# A minibinder against a DUF3052 domain-containing protein

The binder covered a mixed surface on a DUF3052 domain-containing protein from Bacteroidota: a helical face where acidic side chains were interspersed with nonpolar ones, and a neighbouring stretch of strand. The 63-residue minibinder laid its second helix across the helical face and its N-terminal loop along the strand. All structures and binding effects described here were computed, not measured.

Target sequence: MSKPLYLKMGIKEGCKVAVIHPPEDFATFFSNVPFEITWSEDPSEANLVHFFPKNISNLEEKLFVLQDQIDKEGMIWVSWFKKASKIPTDIDEDIIRDTALNLKLVDVKVCSVSDQYSALKLVIRKHLR

Starting binder sequence: QEVSPLQNPEEEAITEVARRGTDIVVRELKRAGVKLSRFLEFRVRVAVLYILRRLLKAIAENQ

Co-folded model of the target and the binder:
Amino acid sequence: MSKPLYLKMGIKEGCKVAVIHPPEDFATFFSNVPFEITWSEDPSEANLVHFFPKNISNLEEKLFVLQDQIDKEGMIWVSWFKKASKIPTDIDEDIIRDTALNLKLVDVKVCSVSDQYSALKLVIRKHLR
Amino acid sequence: QEVSPLQNPEEEAITEVARRGTDIVVRELKRAGVKLSRFLEFRVRVAVLYILRRLLKAIAENQ
């Protein structure tokens, strides 16, 4: 049994989580959390943003804005379809990393979200906090 | 952290070369009179970095 997703993502009690473009099965990712997650509709008030970009343009437009919205100590998890899902996508780990590195973000962790999604953890670079 | 800790040393070196190449491309566009807003410059940098990293990885794999 792998580690539960909320632990891999660093979701602790009291954490405010914003979700952008969640898939229909999003709720199933957190069925075994031993506390209530505080959901936020405002990324600027969230400790963690979970973002499901629609395409490369959406990835770029949203991260460009999010980097200034999130708390300096916050995190952005960006999800994309695994190659094994066989769902067509123009997004992979490399383009997410390259987008982040051209902003004030840096990728620090990768994890599996589900059978169909991976996620890359982005944080504001230490010297910019 | 200025660089991704998820990259191994070879990948990090490739990224550094690609960043320098990206800087050159952007500089030459500006010298040629191309007007680059902050957002447009960002999109150009992402596209160039992505292409250069993939090219350099392919070259390294054939060494």

Each design was made from the best design so far and compared with it. Substitutions were always in the binder.

## The N-terminal loop and helix 2

The first design combined E2->Q, F42->L and R45->Q. F42 had rested against target E60, F64, T99, N102 and L103, while E2 only grazed target R125 and H127, and R45 grazed target N102. With these substitutions present, the binder's hold was predicted to loosen greatly. No reliable binding mode emerged. Losing the well-surrounded aromatic ring was a plausible cause, though it was not tested alone.

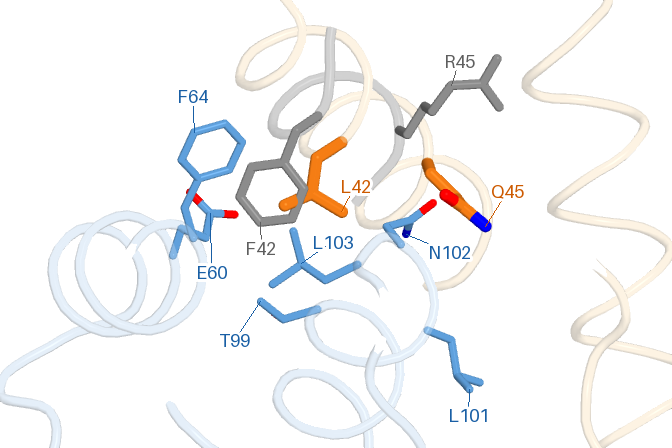
F42->L and R45->Q on the earlier pose near target E60, F64 and N102, with old side chains gray, new ones orange and target residues blue. Each close-up shows one of several predicted models, with close polar atoms joined by dashes; a bond that most other predictions lack is treated as absent in the text.

The next design carried L6->Y, R38->M and R53->S. L6 had lain against target D107, V108 and K109, R38 against target F64, and R53 had formed salt bridges with target D94 and D98. Evaluating this set suggested far poorer predicted binding. The binder could not be placed with confidence. Serine could not replace the salt bridges, and tyrosine may have crowded the strand.

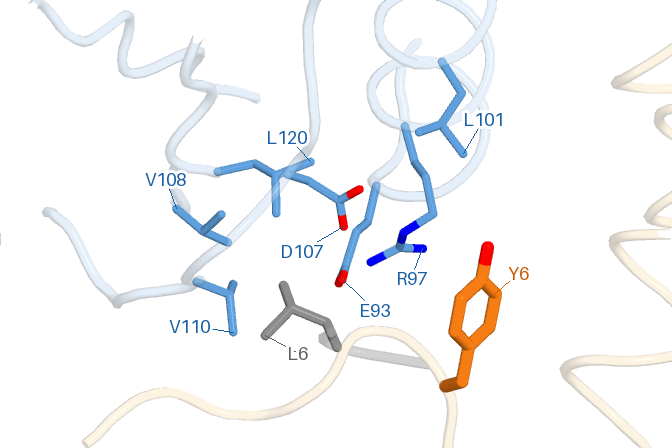
L6->Y on the earlier pose, beside target R97, D107 and V108.

R19->M, F39->Y and F42->G came next. R19 had sat near the like charge of target R125, F39 had touched target E61 and F64, and F42 occupied its site between target F64 and L103. With all three applied, predicted binding was sharply reduced. The model gave no dependable complex. Glycine removes the side chain entirely and tends to destabilize helices, so it was a likely contributor.

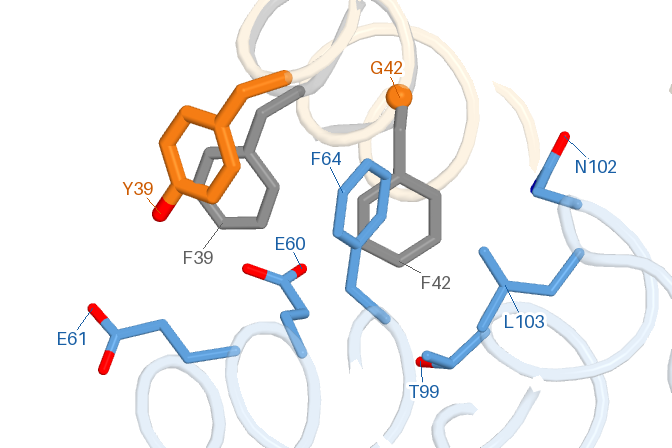
F42->G and F39->Y on the earlier pose, near target E61, F64 and L103.

Another design joined L6->T, R45->N and L49->A. L6 had met the target strand, R45 had brushed target N102, and L49 had leaned on target D98. Applied to this binder, the trio was predicted to be highly detrimental. Its position on the target was unresolved. All three side chains became shorter, which may have thinned the interface in several places. The starting design remained the best so far.

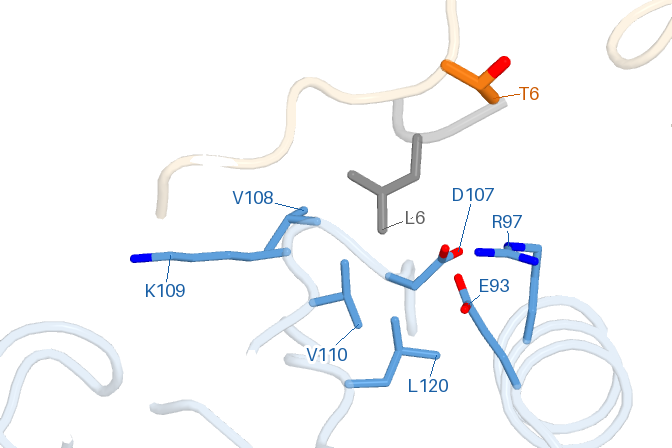
L6->T on the earlier pose, beside target D107, V108 and K109.

## Helix 2 at the acidic patch

Q7->M and L49->H were tried together. Q7 had touched target R97, and L49 had set a nonpolar side chain against target D98. This pair greatly improved predicted affinity, and both substitutions were carried forward. M7 kept the contact with R97, while H49 hydrogen-bonded to D98. Binder E2 and S4 also gained hydrogen bonds to the backbone of target K126 and D107, respectively. Histidine probably suited the carboxylate better than leucine, and methionine may have suited the aliphatic stem of R97, but their shares could not be separated.

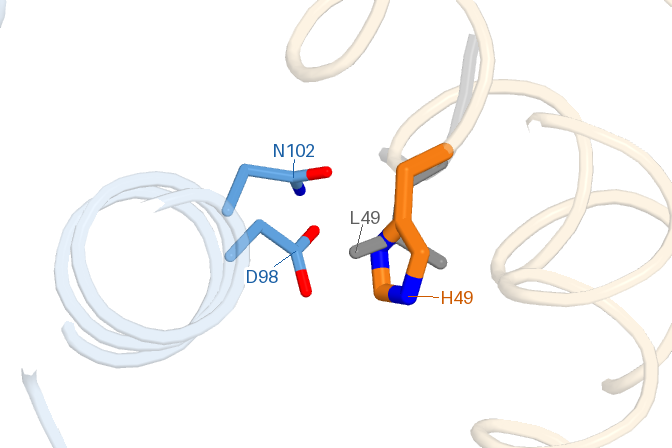
L49->H with target D98 and N102.

The following design carried R45->K, Y50->F and R53->M. R45 now rested on target N102, Y50 on target D94 and I95, and R53 still paired with target D94 and D98. Given these changes, the binder's hold was expected to loosen substantially. No trustworthy placement was found. Removing a positive charge and a hydroxyl beside the aspartates may have left that patch short of polar partners.

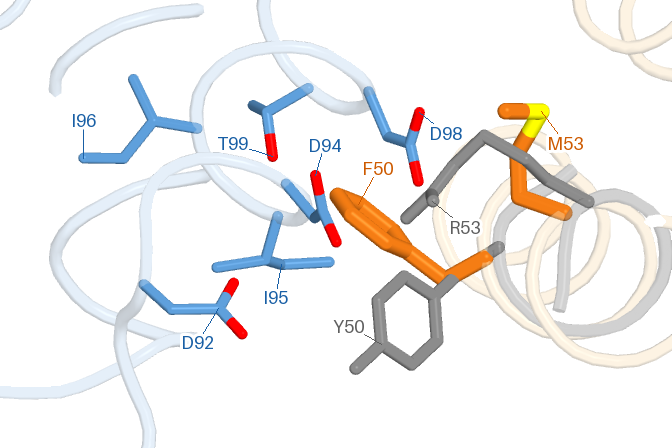
Y50->F and R53->M on the earlier pose, near target D94, I95 and D98.

E2->K was then paired with R53->Y. E2 had contacted target R125 and K126, including the K126 backbone, and R53 had bridged to target D94 and D98. Modelling the pair suggested much poorer binding. The binder adopted a different pose, with Y53 against target S31 and N32 and no steady partner for K2. A positive charge near basic residues and the loss of one near acidic residues could both have disfavored the original arrangement.

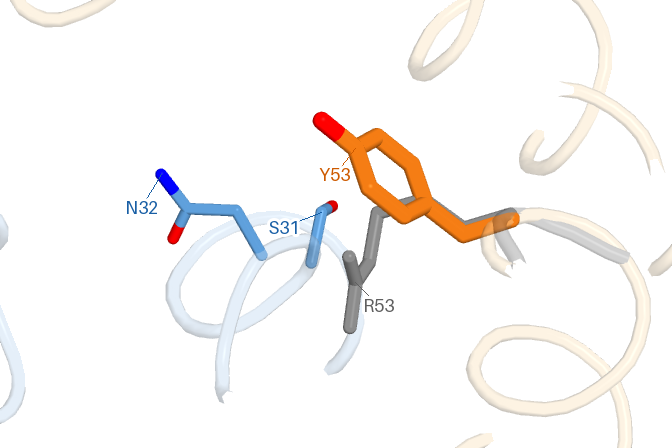
R53->Y with target S31 and N32, the old binder laid onto the new pose.

## Helix 1 and the middle of helix 2

R19->Q was tested alone. In the best design so far, this helix 1 arginine had no steady target contact. With the substitution applied, predicted binding was enhanced, and Q19 was kept. It made only glancing contact with target L101, too little to explain the gain. Removing a positive charge that had lain near target R125 in the starting model may have helped.

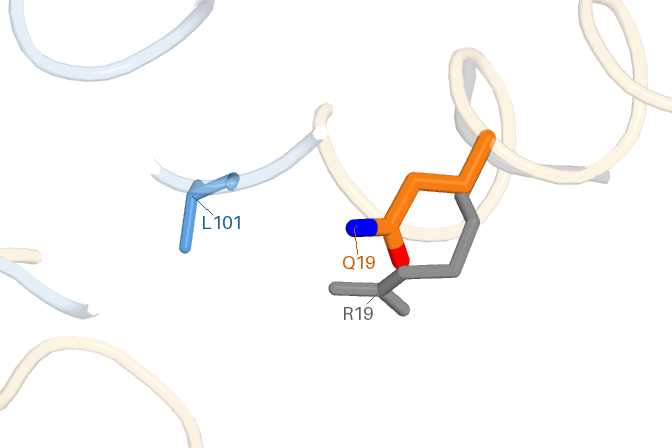
R19->Q with target L101.

The next design combined F42->H and R43->N. F42 had been enclosed by target residues including F64, T99 and L103, and R43 had formed a salt bridge with target E60. Together the substitutions were predicted to be very detrimental to binding. The complex could not be modelled reliably. A smaller, polar ring may have suited the site poorly, and asparagine could not supply the lost charge.

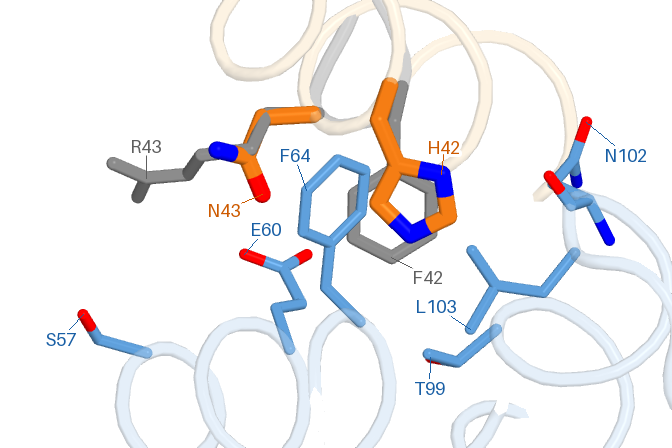
F42->H and R43->N on the earlier pose, near target E60, F64 and L103.

E2->D, F39->Y and R43->D followed. E2 had touched target V106, R125 and K126, F39 had lain on target E61 and F64, and R43 had paired with target E60. This combination markedly weakened predicted affinity. No convincing pose remained. Aspartate at position 43 would have turned attraction to E60 into repulsion, a likely but unisolated cause.

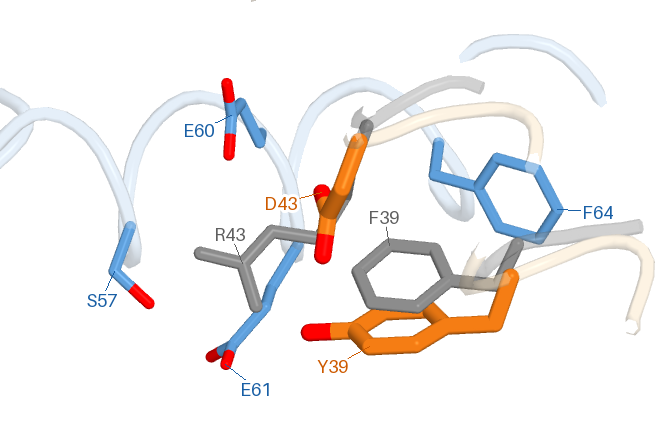
F39->Y and R43->D on the earlier pose, near target E60, E61 and F64.

V46->A was a single substitution at a residue that had nestled against target T99 and N102. Once it was present, the binder's hold was predicted to loosen considerably. The binder no longer had a well-defined placement. In this background, with tyrosine one helical turn away at position 50, the valine's extra bulk was apparently needed.

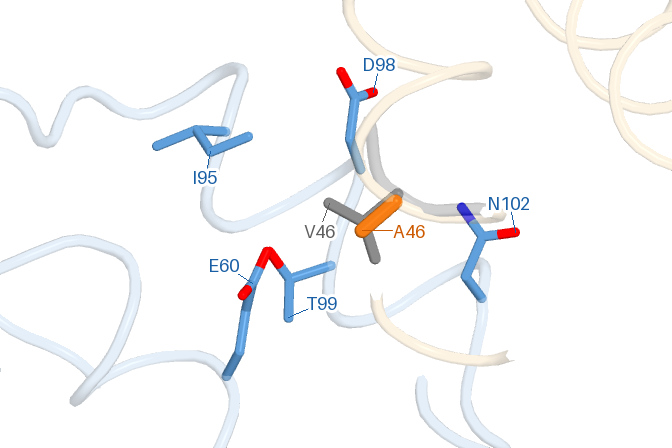
V46->A on the earlier pose, near target E60, T99 and N102.

The subsequent design combined E2->D, V46->A and Y50->R. E2 had hydrogen-bonded to the backbone of target K126, V46 had touched target T99 and N102, and Y50 had rested on target I95. Assessing the set suggested better predicted binding, and all three substitutions were retained.

D2 hydrogen-bonded to target H127 and to the backbone of both K126 and H127, while binder Q1 gained a backbone hydrogen bond with target K126. A46 only skimmed target E60 and N102. R50 lay along target I56 and I95 and formed a salt bridge with target E60, although binder R53 lost its bridge to target D94. Since V46->A had been harmful alone, its partners evidently compensated. Alanine may even have left room for the arginine to reach E60, but no design tested that separately.

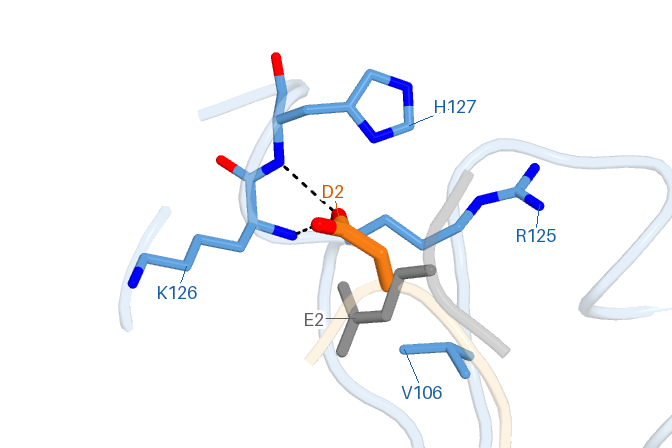
E2->D with target V106, R125, K126 and H127.

## The edges and centre of the interface

Q1->M was combined with F42->N. Q1 had touched target V106 and V108 and bonded to the target K126 backbone, while F42 still sat among target E60, F64, T99, N102 and L103. With both applied, binding was expected to be greatly reduced. The model settled on no reliable arrangement. Methionine could in principle keep a backbone bond, so the small, polar replacement for F42 was the likelier cause.

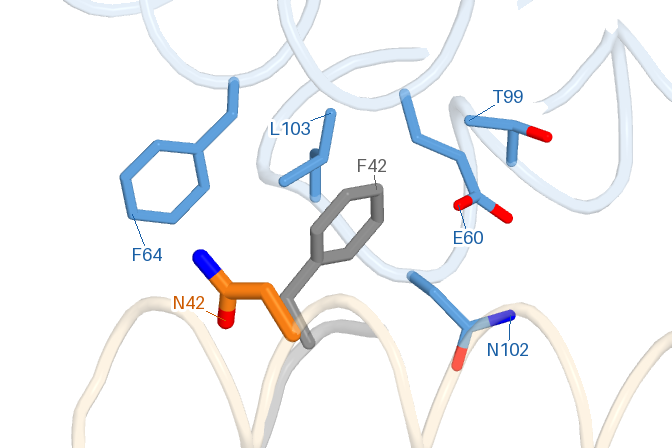
F42->N on the earlier pose, near target F64, T99 and L103.

A13->R changed a helix 1 residue that had no steady contact with the target. Applied to this binder, it was predicted to be roughly neutral. The arginine found no lasting partner either, which probably explained the lack of effect. It was not carried forward.

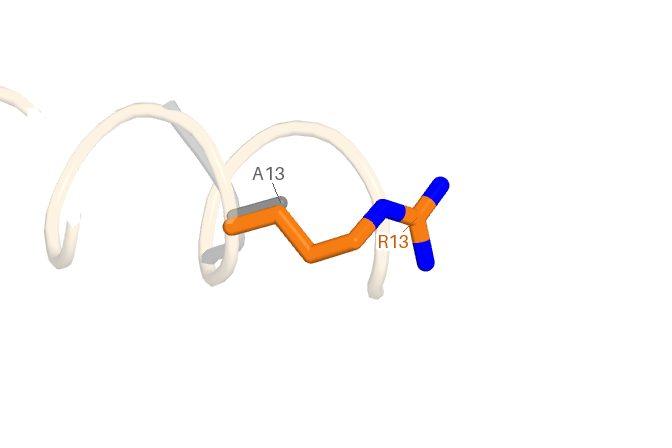
A13->R, with no target residue close enough to be drawn.

The next design carried D2->E, L6->M and R38->P. D2 had hydrogen-bonded to target K126 and H127, L6 had touched target V108 and K109, and R38 had lain on target F64 with a salt bridge to target D68. These changes strongly weakened predicted affinity. M6 reached further, to target D107, V110 and L120, but E2 only brushed target L101 and R125, and P38 scarcely met F64. Binder Q1 and R45 also lost contacts. The wider reach of methionine apparently could not offset the lost polar interactions.

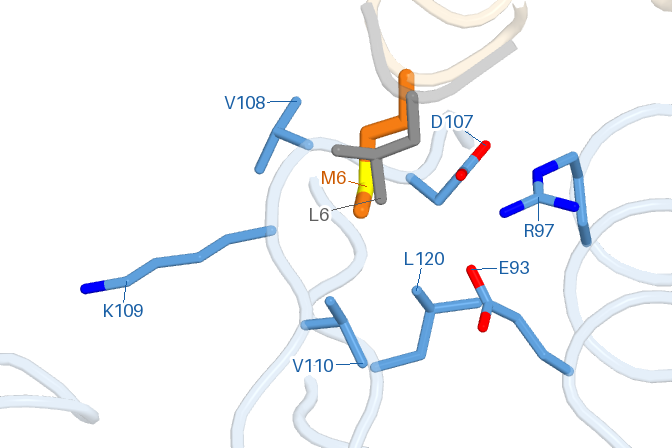
L6->M with target V108, K109, V110 and L120.

Q1->S and M7->L were tried together. Q1 had contacted target V106, V108 and K126, and M7 had rested on target R97. With this pair present, the binder's hold was predicted to stay about the same, and neither substitution was kept. L7 preserved the R97 contact, S1 only grazed target V106 and K126, and binder D2 lost its hydrogen bonds to the target backbone. Those bonds at the tip of the loop therefore seemed dispensable here.

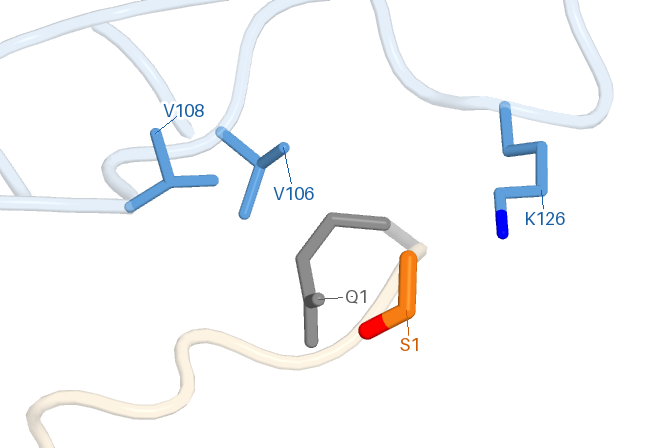
Q1->S with target V106, V108 and K126.

F42->Y added a hydroxyl to the ring that had sat among target E60, F64, T99, N102 and L103. Modelling it suggested far poorer binding. Y42 hydrogen-bonded to the backbone of target E60 and kept most of its neighbours, but lost target T99. Despite some new polar contacts, binder R45 and H49 lost their interactions with target N102, and R50 left target I56. The site probably could not take the hydroxyl without shifting the helix.

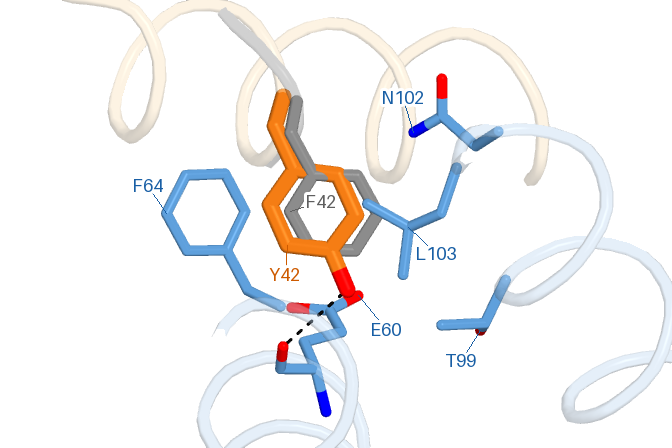
F42->Y with target E60, F64, T99, N102 and L103.

## The whole interface

The best design overall carried E2->D, Q7->M, R19->Q, V46->A, L49->H and Y50->R. It was predicted to bind far better than the starting design, with a confidently modelled interface.

Final binder sequence: QDVSPLMNPEEEAITEVAQRGTDIVVRELKRAGVKLSRFLEFRVRAAVHRILRRLLKAIAENQ

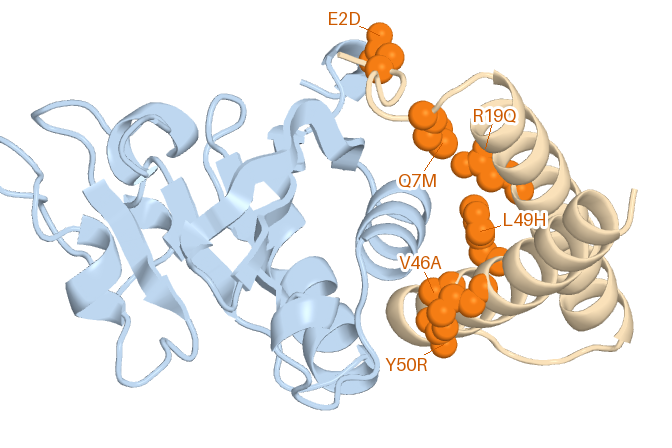
The final complex, with the target pale blue, the binder pale orange and side chains that differ from the start as orange spheres.

The predictions favored phenylalanine at binder position 42, against target F64, T99 and L103. Every design that replaced it fared far worse, though only tyrosine was tested alone. Around that ring they favored F39 on target F64 and positive or hydrogen-bonding side chains facing the acidic surface: R38 for target D68, R43 and R50 for target E60, H49 and R53 for target D98, and K57 for target D94. Support for these came from modelled contacts and combined substitutions.

In the loop, the predictions favored an acidic residue at position 2 near target K126 and H127, leucine at 6 against the strand, and methionine or leucine at 7 against target R97. In helix 1, neutral glutamine was preferred to arginine at 19. They argued against stripping positive charge from the target-facing side of helix 2, altering the F42 ring, or shrinking V46 without compensating substitutions.